Edits to a nanobody against a Nocardioides Asp23/Gls24 protein

The most distinctive residue at this site is a loop tryptophan, with isoleucine and valine side chains nearby. It belongs to the target, an Asp23/Gls24 family envelope stress response protein from Nocardioides. Nothing here is measured: all structures and outcomes are computed predictions.

Target sequence: MSSPPSSPTTPADAAGSEPADRVAAAVLAVAGVDGLHGGAHGEVATYLPGRRVVGVRLRDPGCAVHVVLAWGVPIAGTAELVRRAVNGLVAGPVDVTIEDVSPPTVPAGPAS

Starting nanobody: DVQLVESGGGLVQPGGSLRLSCAASGFTDLIGIWGWFRQAPGKEREFIGAIDLEADSIFYAVSVKGRFTISRDNSKNTLYLQMNSLRPEDTAVYYCAAHAGGESESEPPKDYWGQGTLVTVSS

Structure prediction before any mutation:
Amino acid sequence: MSSPPSSPTTPADAAGSEPADRVAAAVLAVAGVDGLHGGAHGEVATYLPGRRVVGVRLRDPGCAVHVVLAWGVPIAGTAELVRRAVNGLVAGPVDVTIEDVSPPTVPAGPAS
Amino acid sequence: DVQLVESGGGLVQPGGSLRLSCAASGFTDLIGIWGWFRQAPGKEREFIGAIDLEADSIFYAVSVKGRFTISRDNSKNTLYLQMNSLRPEDTAVYYCAAHAGGESESEPPKDYWGQGTLVTVSS
């Protein structure tokens, strides 16, 4: 056995599978999450060569994620689902911050 | 006859304060999310804050944190928005919104909006 996978064909895998990318994907997959949020001044991100992952700040250990929720979801319950989803990917404490809530796409009609 | 009715809007000077009310009527049991949005002329509706009634927790948008306070009076079934240190940029129509069960427990939760109350902060 002479040839381990020492020459990986993973530049695309590495770009698409950075830890911050995996965290972002897991967060966006949670029902009730409308997006990631970079904070009031764009300060919440993971910086990578030539790009950044908005709304994810990796720590050593743990991470912080900042999210936008859909209107109508249980706020605390959805934040807990996000925390659990990220705990499957990152060792250490996970901090979830709700930055904003999206309005419904179509308002209910006026009350009489 | 489920409805949300806002009141308390008006004209106020910069630095002033105003308290908005949102009276809920016709709900069998208002459980869910109850909160406030605003819409300035030419802008999208902006989230201000909400109470998660099941968790009994309140969340605010960053833009108003520290200046605006949400509270409620369960006996009157009314949500309040206390607005302090008002700025011209706070000029908007303010809307009360709820995602809640309606007149019957068997109906799924849905969105309810009030008609809005205008707040004008004159410079």

Numbering runs sequentially along each chain and follows no antibody scheme. At the start, binder Ile33, Phe37, Ala50, Ala97 and His99 surround target Trp71, and binder Asp111 hydrogen-bonds to it. In CDR2, Asp52 and Phe59 meet the area around target Ile75. Each variant is made from, and compared with, the best design so far, called the parent.

1. Alanine 97 goes to methionine and aspartate 111 to tyrosine, both in CDR3. Ala97 touches target Trp71, while Asp111 hydrogen-bonds to that tryptophan and touches target Pro104. With these edits in place, the binder is predicted to underperform the parent. Its placement is too uncertain to assign contacts. Added bulk, loss of the aspartate's hydrogen bond, or both could be responsible.

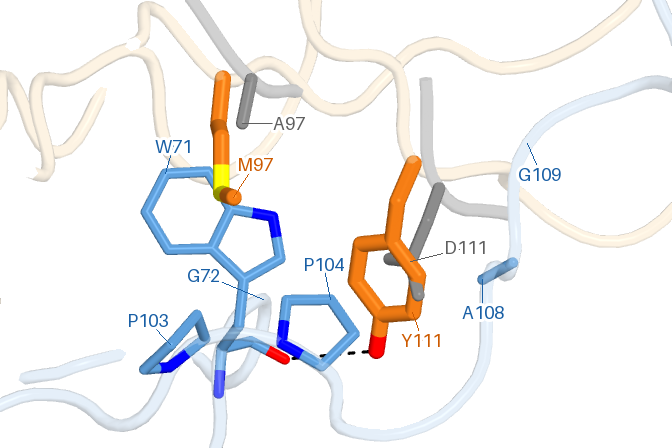
Alanine 97 to methionine and aspartate 111 to tyrosine near target Trp71 and Pro104, with old side chains gray, new ones orange and target residues blue. Only one of the repeated predictions is pictured each time, with dashes for its possible hydrogen bonds; the text goes by what most predictions agree on, which may be fewer bonds.

2. Histidine 99, a CDR3 residue lying against target Trp71 and Gly72, goes to glutamine. As long as this edit is included, the binder is expected to trail the parent. No reliable arrangement emerges. Glutamine is also polar but has no ring, which suggests that histidine's flat, compact shape is useful beside the tryptophan.

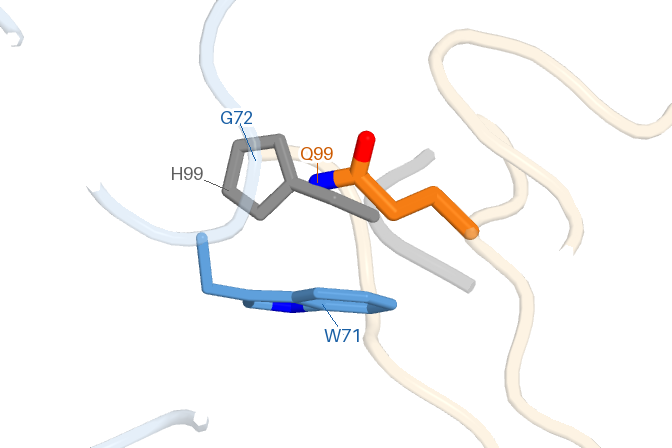
Histidine 99 to glutamine beside target Trp71 and Gly72.

3. Glycine 35 in CDR1 goes to arginine, and histidine 99 to tryptophan. Gly35 only grazes target Trp71, while His99 contacts Trp71 and Gly72. This variant is predicted to bind much worse than the parent. Its contacts cannot be trusted, but two larger side chains may well occupy the space the target's tryptophan needs.

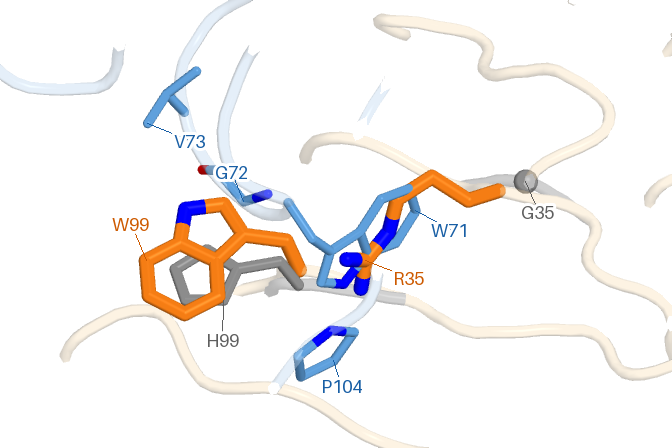
Glycine 35 to arginine and histidine 99 to tryptophan, laid onto the parent's pose near target Trp71, Gly72 and Val73.

4. Glycine 35 goes to lysine and aspartate 111 to asparagine, changing one residue that skims target Trp71 and one that hydrogen-bonds to it. Our model estimates that the pair greatly diminishes binding. The geometry is unresolved. Lysine may push a long, charged chain into a tight space, and asparagine loses aspartate's charge, but their effects cannot be separated.

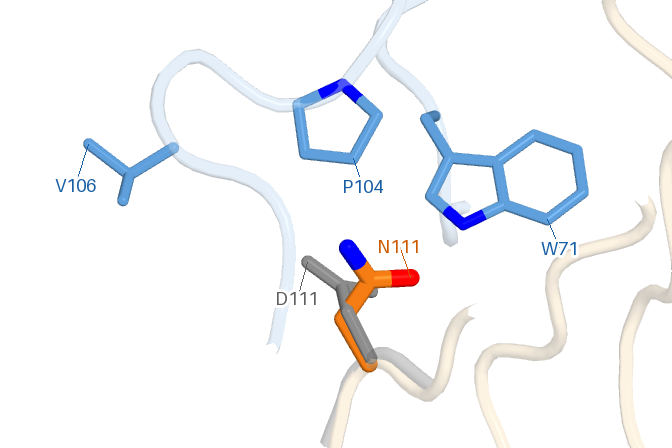
Aspartate 111 to asparagine, laid onto the parent's pose near target Trp71, Pro104 and Val106.

5. Aspartate 52 goes to serine and phenylalanine 59 to tryptophan. Asp52 hydrogen-bonds to the backbone of target Ile75 and Ala76 in a helix, and Phe59 rests against target Ile75 and Ile98. With both edits in place, the binder is predicted to fall behind the parent. Its position is uncertain, though the larger ring could fit poorly against the isoleucines, and serine may also contribute.

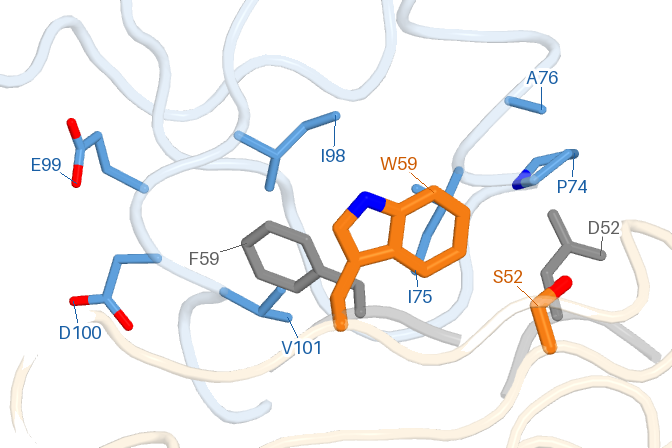
Aspartate 52 to serine and phenylalanine 59 to tryptophan near target Ile75, Ala76 and Ile98.

6. Aspartate 52 goes to isoleucine and alanine 97 to tryptophan. The aspartate bonds to the target's helix backbone, and the alanine touches target Trp71. As long as both edits are included, the binder is expected to fall far short of the parent. There is no dependable structure to inspect. Isoleucine's side chain cannot hydrogen-bond, and replacing a methyl group with a tryptophan side chain probably crowds Trp71.

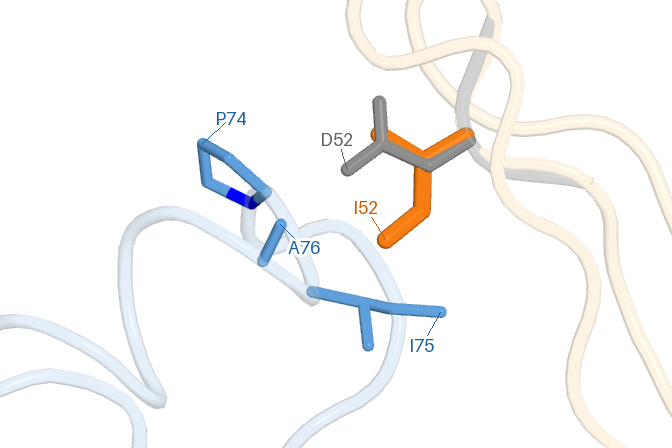
Aspartate 52 to isoleucine, laid onto the parent's pose near target Pro74, Ile75 and Ala76.

7. Aspartate 52 goes to alanine and phenylalanine 59 to tyrosine, altering the partners of the target's helix backbone and of its Ile75 and Ile98 side chains. This variant is predicted to bind worse than the parent. Its contacts remain unclear. Alanine gives up side-chain hydrogen bonding, while tyrosine's hydroxyl may be unwelcome on a hydrocarbon surface.

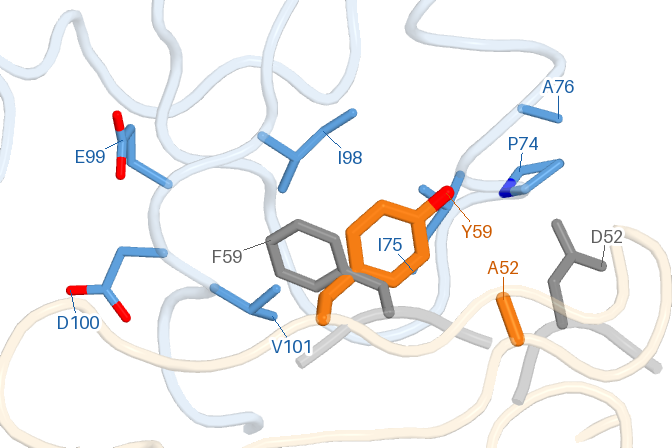
Aspartate 52 to alanine and phenylalanine 59 to tyrosine near target Ile75, Ala76 and Ile98.

8. Alanine 50, which touches target Trp71 from CDR2, goes to threonine, and aspartate 52, at the target's helix, goes to glycine. Our model estimates that binding is about unchanged, so the starting design remains the parent. The binder shifts, Thr50 meets target Ile75, and Gly52 makes no consistent contact. Asp52 therefore seems dispensable here, perhaps because the threonine compensates, which cautions against blaming earlier losses on position 52 alone.

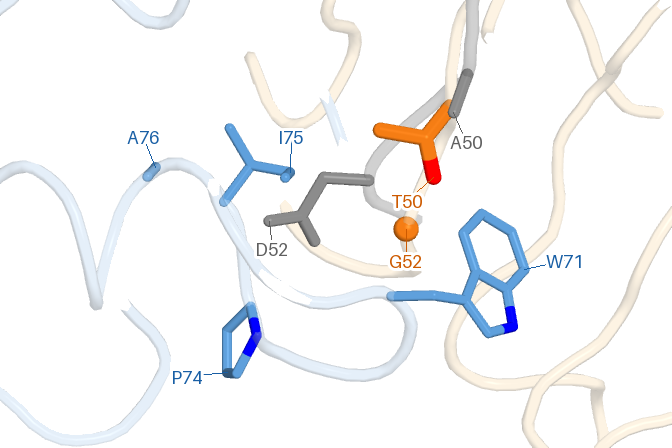
Alanine 50 to threonine and aspartate 52 to glycine near target Trp71, Ile75 and Ala76.

9. Serine 57 in CDR2 goes to isoleucine, and glycine 101 in CDR3 to glutamate. Ser57 brushes target Ala76, and Gly101 has no regular partner on the target. With these edits in place, the binder is predicted to outperform the parent, and both carry forward. Ile57 still only brushes Ala76, and Glu101 forms no lasting contact, so the contacts do not explain the gain.

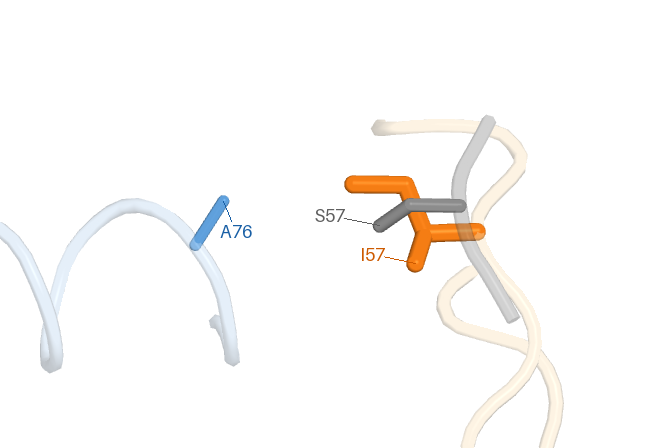
Serine 57 to isoleucine beside target Ala76.

10. Glycine 32, a CDR1 residue with no consistent target contact, goes to lysine. As long as this edit is included, the binder is expected to track the parent closely, and the edit is not kept. Lysine does not engage the target either, which probably explains why its size and charge are tolerated.

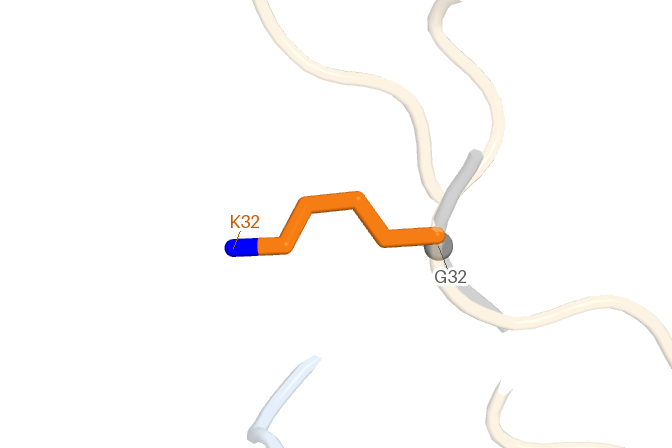
Glycine 32 to lysine, with no target residue close enough to be drawn.

11. Alanine 97, next to target Trp71, goes to arginine. The arginine variant is predicted to bind far worse than the parent. It cannot be placed reliably, but this time the loss belongs to one edit. A long, charged side chain is presumably hard to accommodate where a methyl group meets the tryptophan.

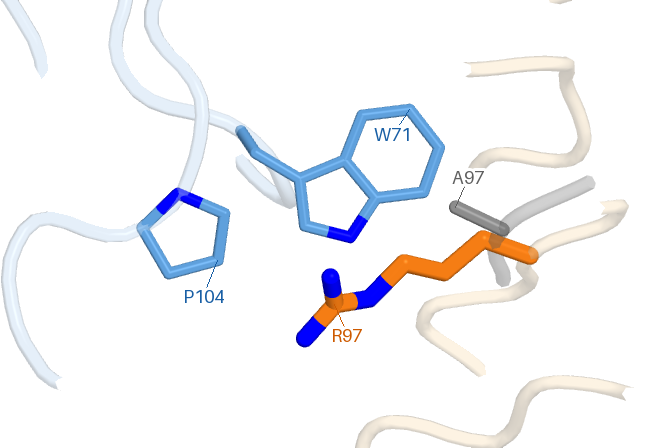
Alanine 97 to arginine near target Trp71 and Pro104.

12. Phenylalanine 59 goes to arginine and alanine 97 to aspartate. Phe59 contacts target Ile75 and Ile98, and Ala97 contacts target Trp71. Our model estimates that these edits sharply diminish binding. No clear binding mode results. Both put a charge at a nonpolar contact, where shedding water is likely to be costly.

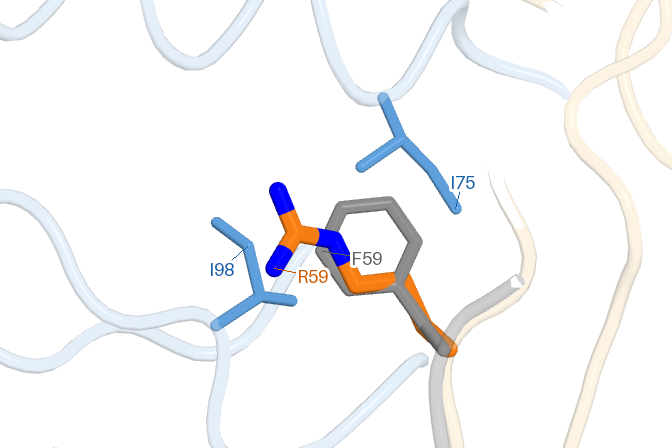
Phenylalanine 59 to arginine near target Ile75 and Ile98.

13. Isoleucine 33 in CDR1 goes to glutamine, and glutamate 103 in CDR3 to arginine. In the parent, Ile33 lies against target Trp71 and Gly72, while Glu103 has no stable target contact. With both in place, the binder is predicted to outperform the parent, and it becomes the new parent. Gln33 keeps those contacts and adds a hydrogen bond to the backbone of target Val73, while Arg103 finds no steady partner. Elsewhere, binder Val62 gains contact with target Ala40 and Glu99, including a backbone-to-backbone hydrogen bond with Glu99, and binder Phe37 loses target Pro104. Glutamine is the likelier cause, since it can both pack and bond, although it is not tested alone.

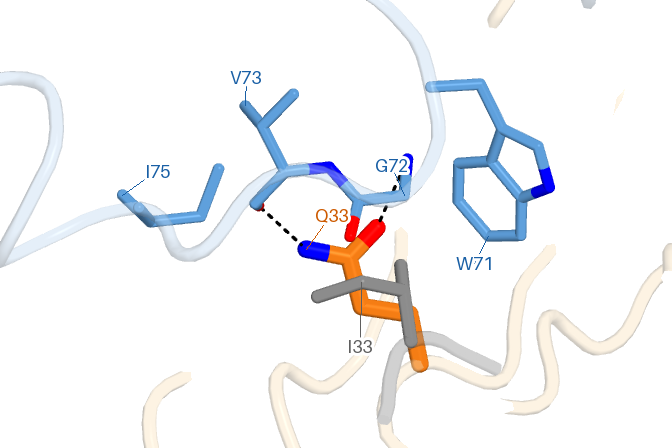
Isoleucine 33 to glutamine beside target Trp71, Gly72, Val73 and Ile75.

14. Glycine 35 goes to isoleucine and aspartate 52 to tyrosine. Gly35 lightly touches target Trp71, and Asp52 now rests against target Ile75 and hydrogen-bonds to its backbone. As long as this pair is included, the binder is expected to lag far behind the parent. The new contacts are uncertain. Isoleucine is uncharged, so bulk at position 35 may be the problem shared with variants 3 and 4, though tyrosine could also crowd the helix.

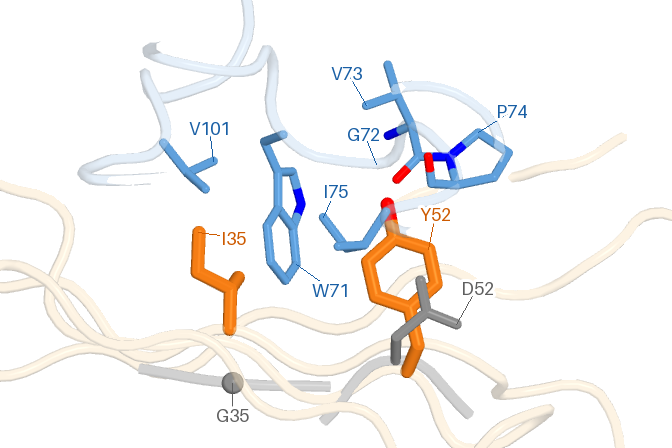
Glycine 35 to isoleucine and aspartate 52 to tyrosine, laid onto the parent's pose near target Trp71 and Ile75.

15. Glutamine 33 goes back to isoleucine, and glutamate 54 in CDR2 to glycine. Gln33 touches target Trp71 and Gly72 and bonds to the Val73 backbone, whereas Glu54 has no persistent contact. This variant is predicted to bind worse than the parent. Ile33 touches all three target residues but makes no hydrogen bond. Binder Val62 loses its contacts with target Ala40 and Glu99, while binder Trp113 picks up target Pro103. This supports a role for Gln33, though glycine might also loosen CDR2.

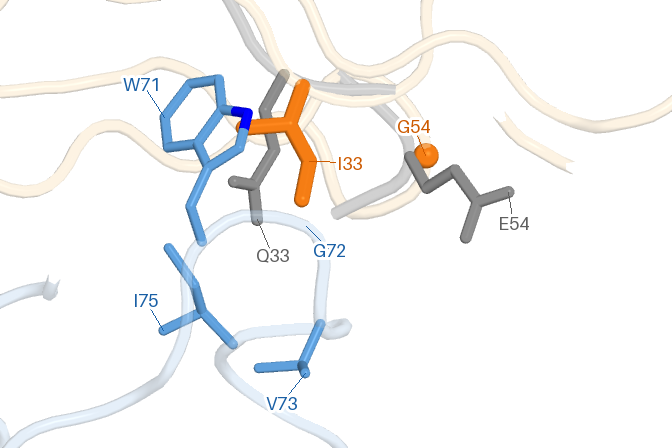
Glutamine 33 to isoleucine and glutamate 54 to glycine, with target Trp71, Gly72, Val73 and Ile75.

16. Phenylalanine 59, which in this parent touches target Ile75 and Val101, goes to leucine. Our model estimates that the edit boosts binding, and it is kept. Leu59 sits against target Ile75 and Ile98. Leucine preserves the hydrophobic character, and its smaller, branched shape probably fits the two isoleucines better than a flat ring does.

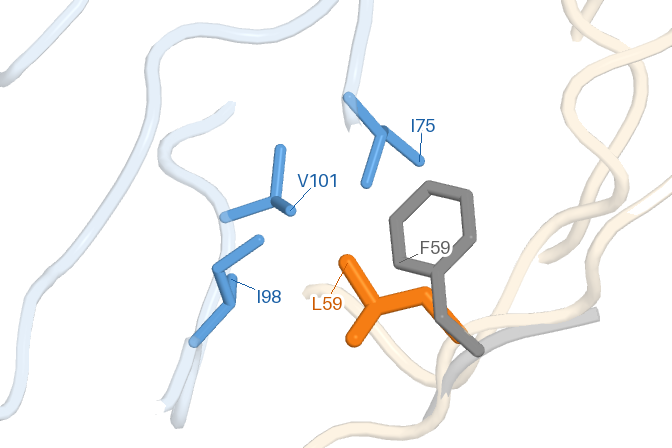
Phenylalanine 59 to leucine near target Ile75, Ile98 and Val101.

Variant 16 is the best overall and is predicted to bind far better than the start. It carries isoleucine 33 to glutamine, serine 57 to isoleucine, phenylalanine 59 to leucine, glycine 101 to glutamate and glutamate 103 to arginine. In its confidently modelled interface, Gln33 hydrogen-bonds to the backbone of target Gly72 and Val73, and Ile57 now rests against target Ile75.

Final nanobody: DVQLVESGGGLVQPGGSLRLSCAASGFTDLIGQWGWFRQAPGKEREFIGAIDLEADIILYAVSVKGRFTISRDNSKNTLYLQMNSLRPEDTAVYYCAAHAEGRSESEPPKDYWGQGTLVTVSS

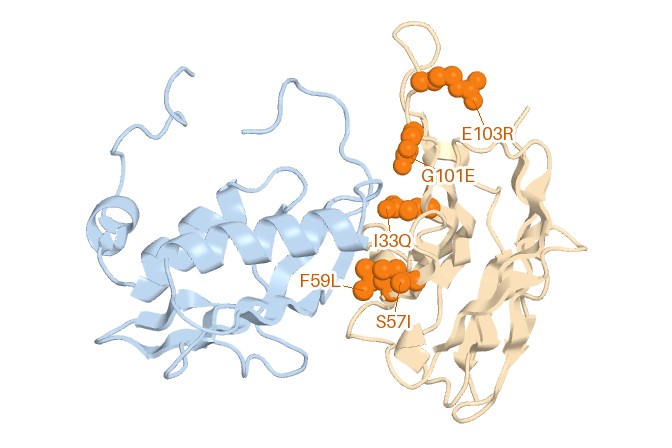
The final complex, with the target pale blue, the binder pale orange and side chains that differ from the start shown as orange spheres.

The predictions favor a binder that encloses target Trp71 while leaving it room. That means small residues at binder positions 35 and 97, a lining of Phe37, Phe47, Ala50 and His99, and Asp111 as a hydrogen-bond partner. At position 33 they favor glutamine, which can lie along the target's loop and bond to its backbone.

Around target Ile75 and Ile98, they favor aliphatic side chains, with direct support for Leu59 and only shared evidence for Ile57. Binder Asp52 bonds to the helix backbone but appears replaceable in at least one setting. Framework residues Val62 and Trp113 extend the interface to target Glu99 and Pro104, respectively.

The predictions argue against bulk or charge at binder positions 35 and 97, glutamine in place of His99, and larger or charged residues at 59. Among those warnings, only arginine at 97 and glutamine at 99 rest on single edits, and the rest are inferred from pairs.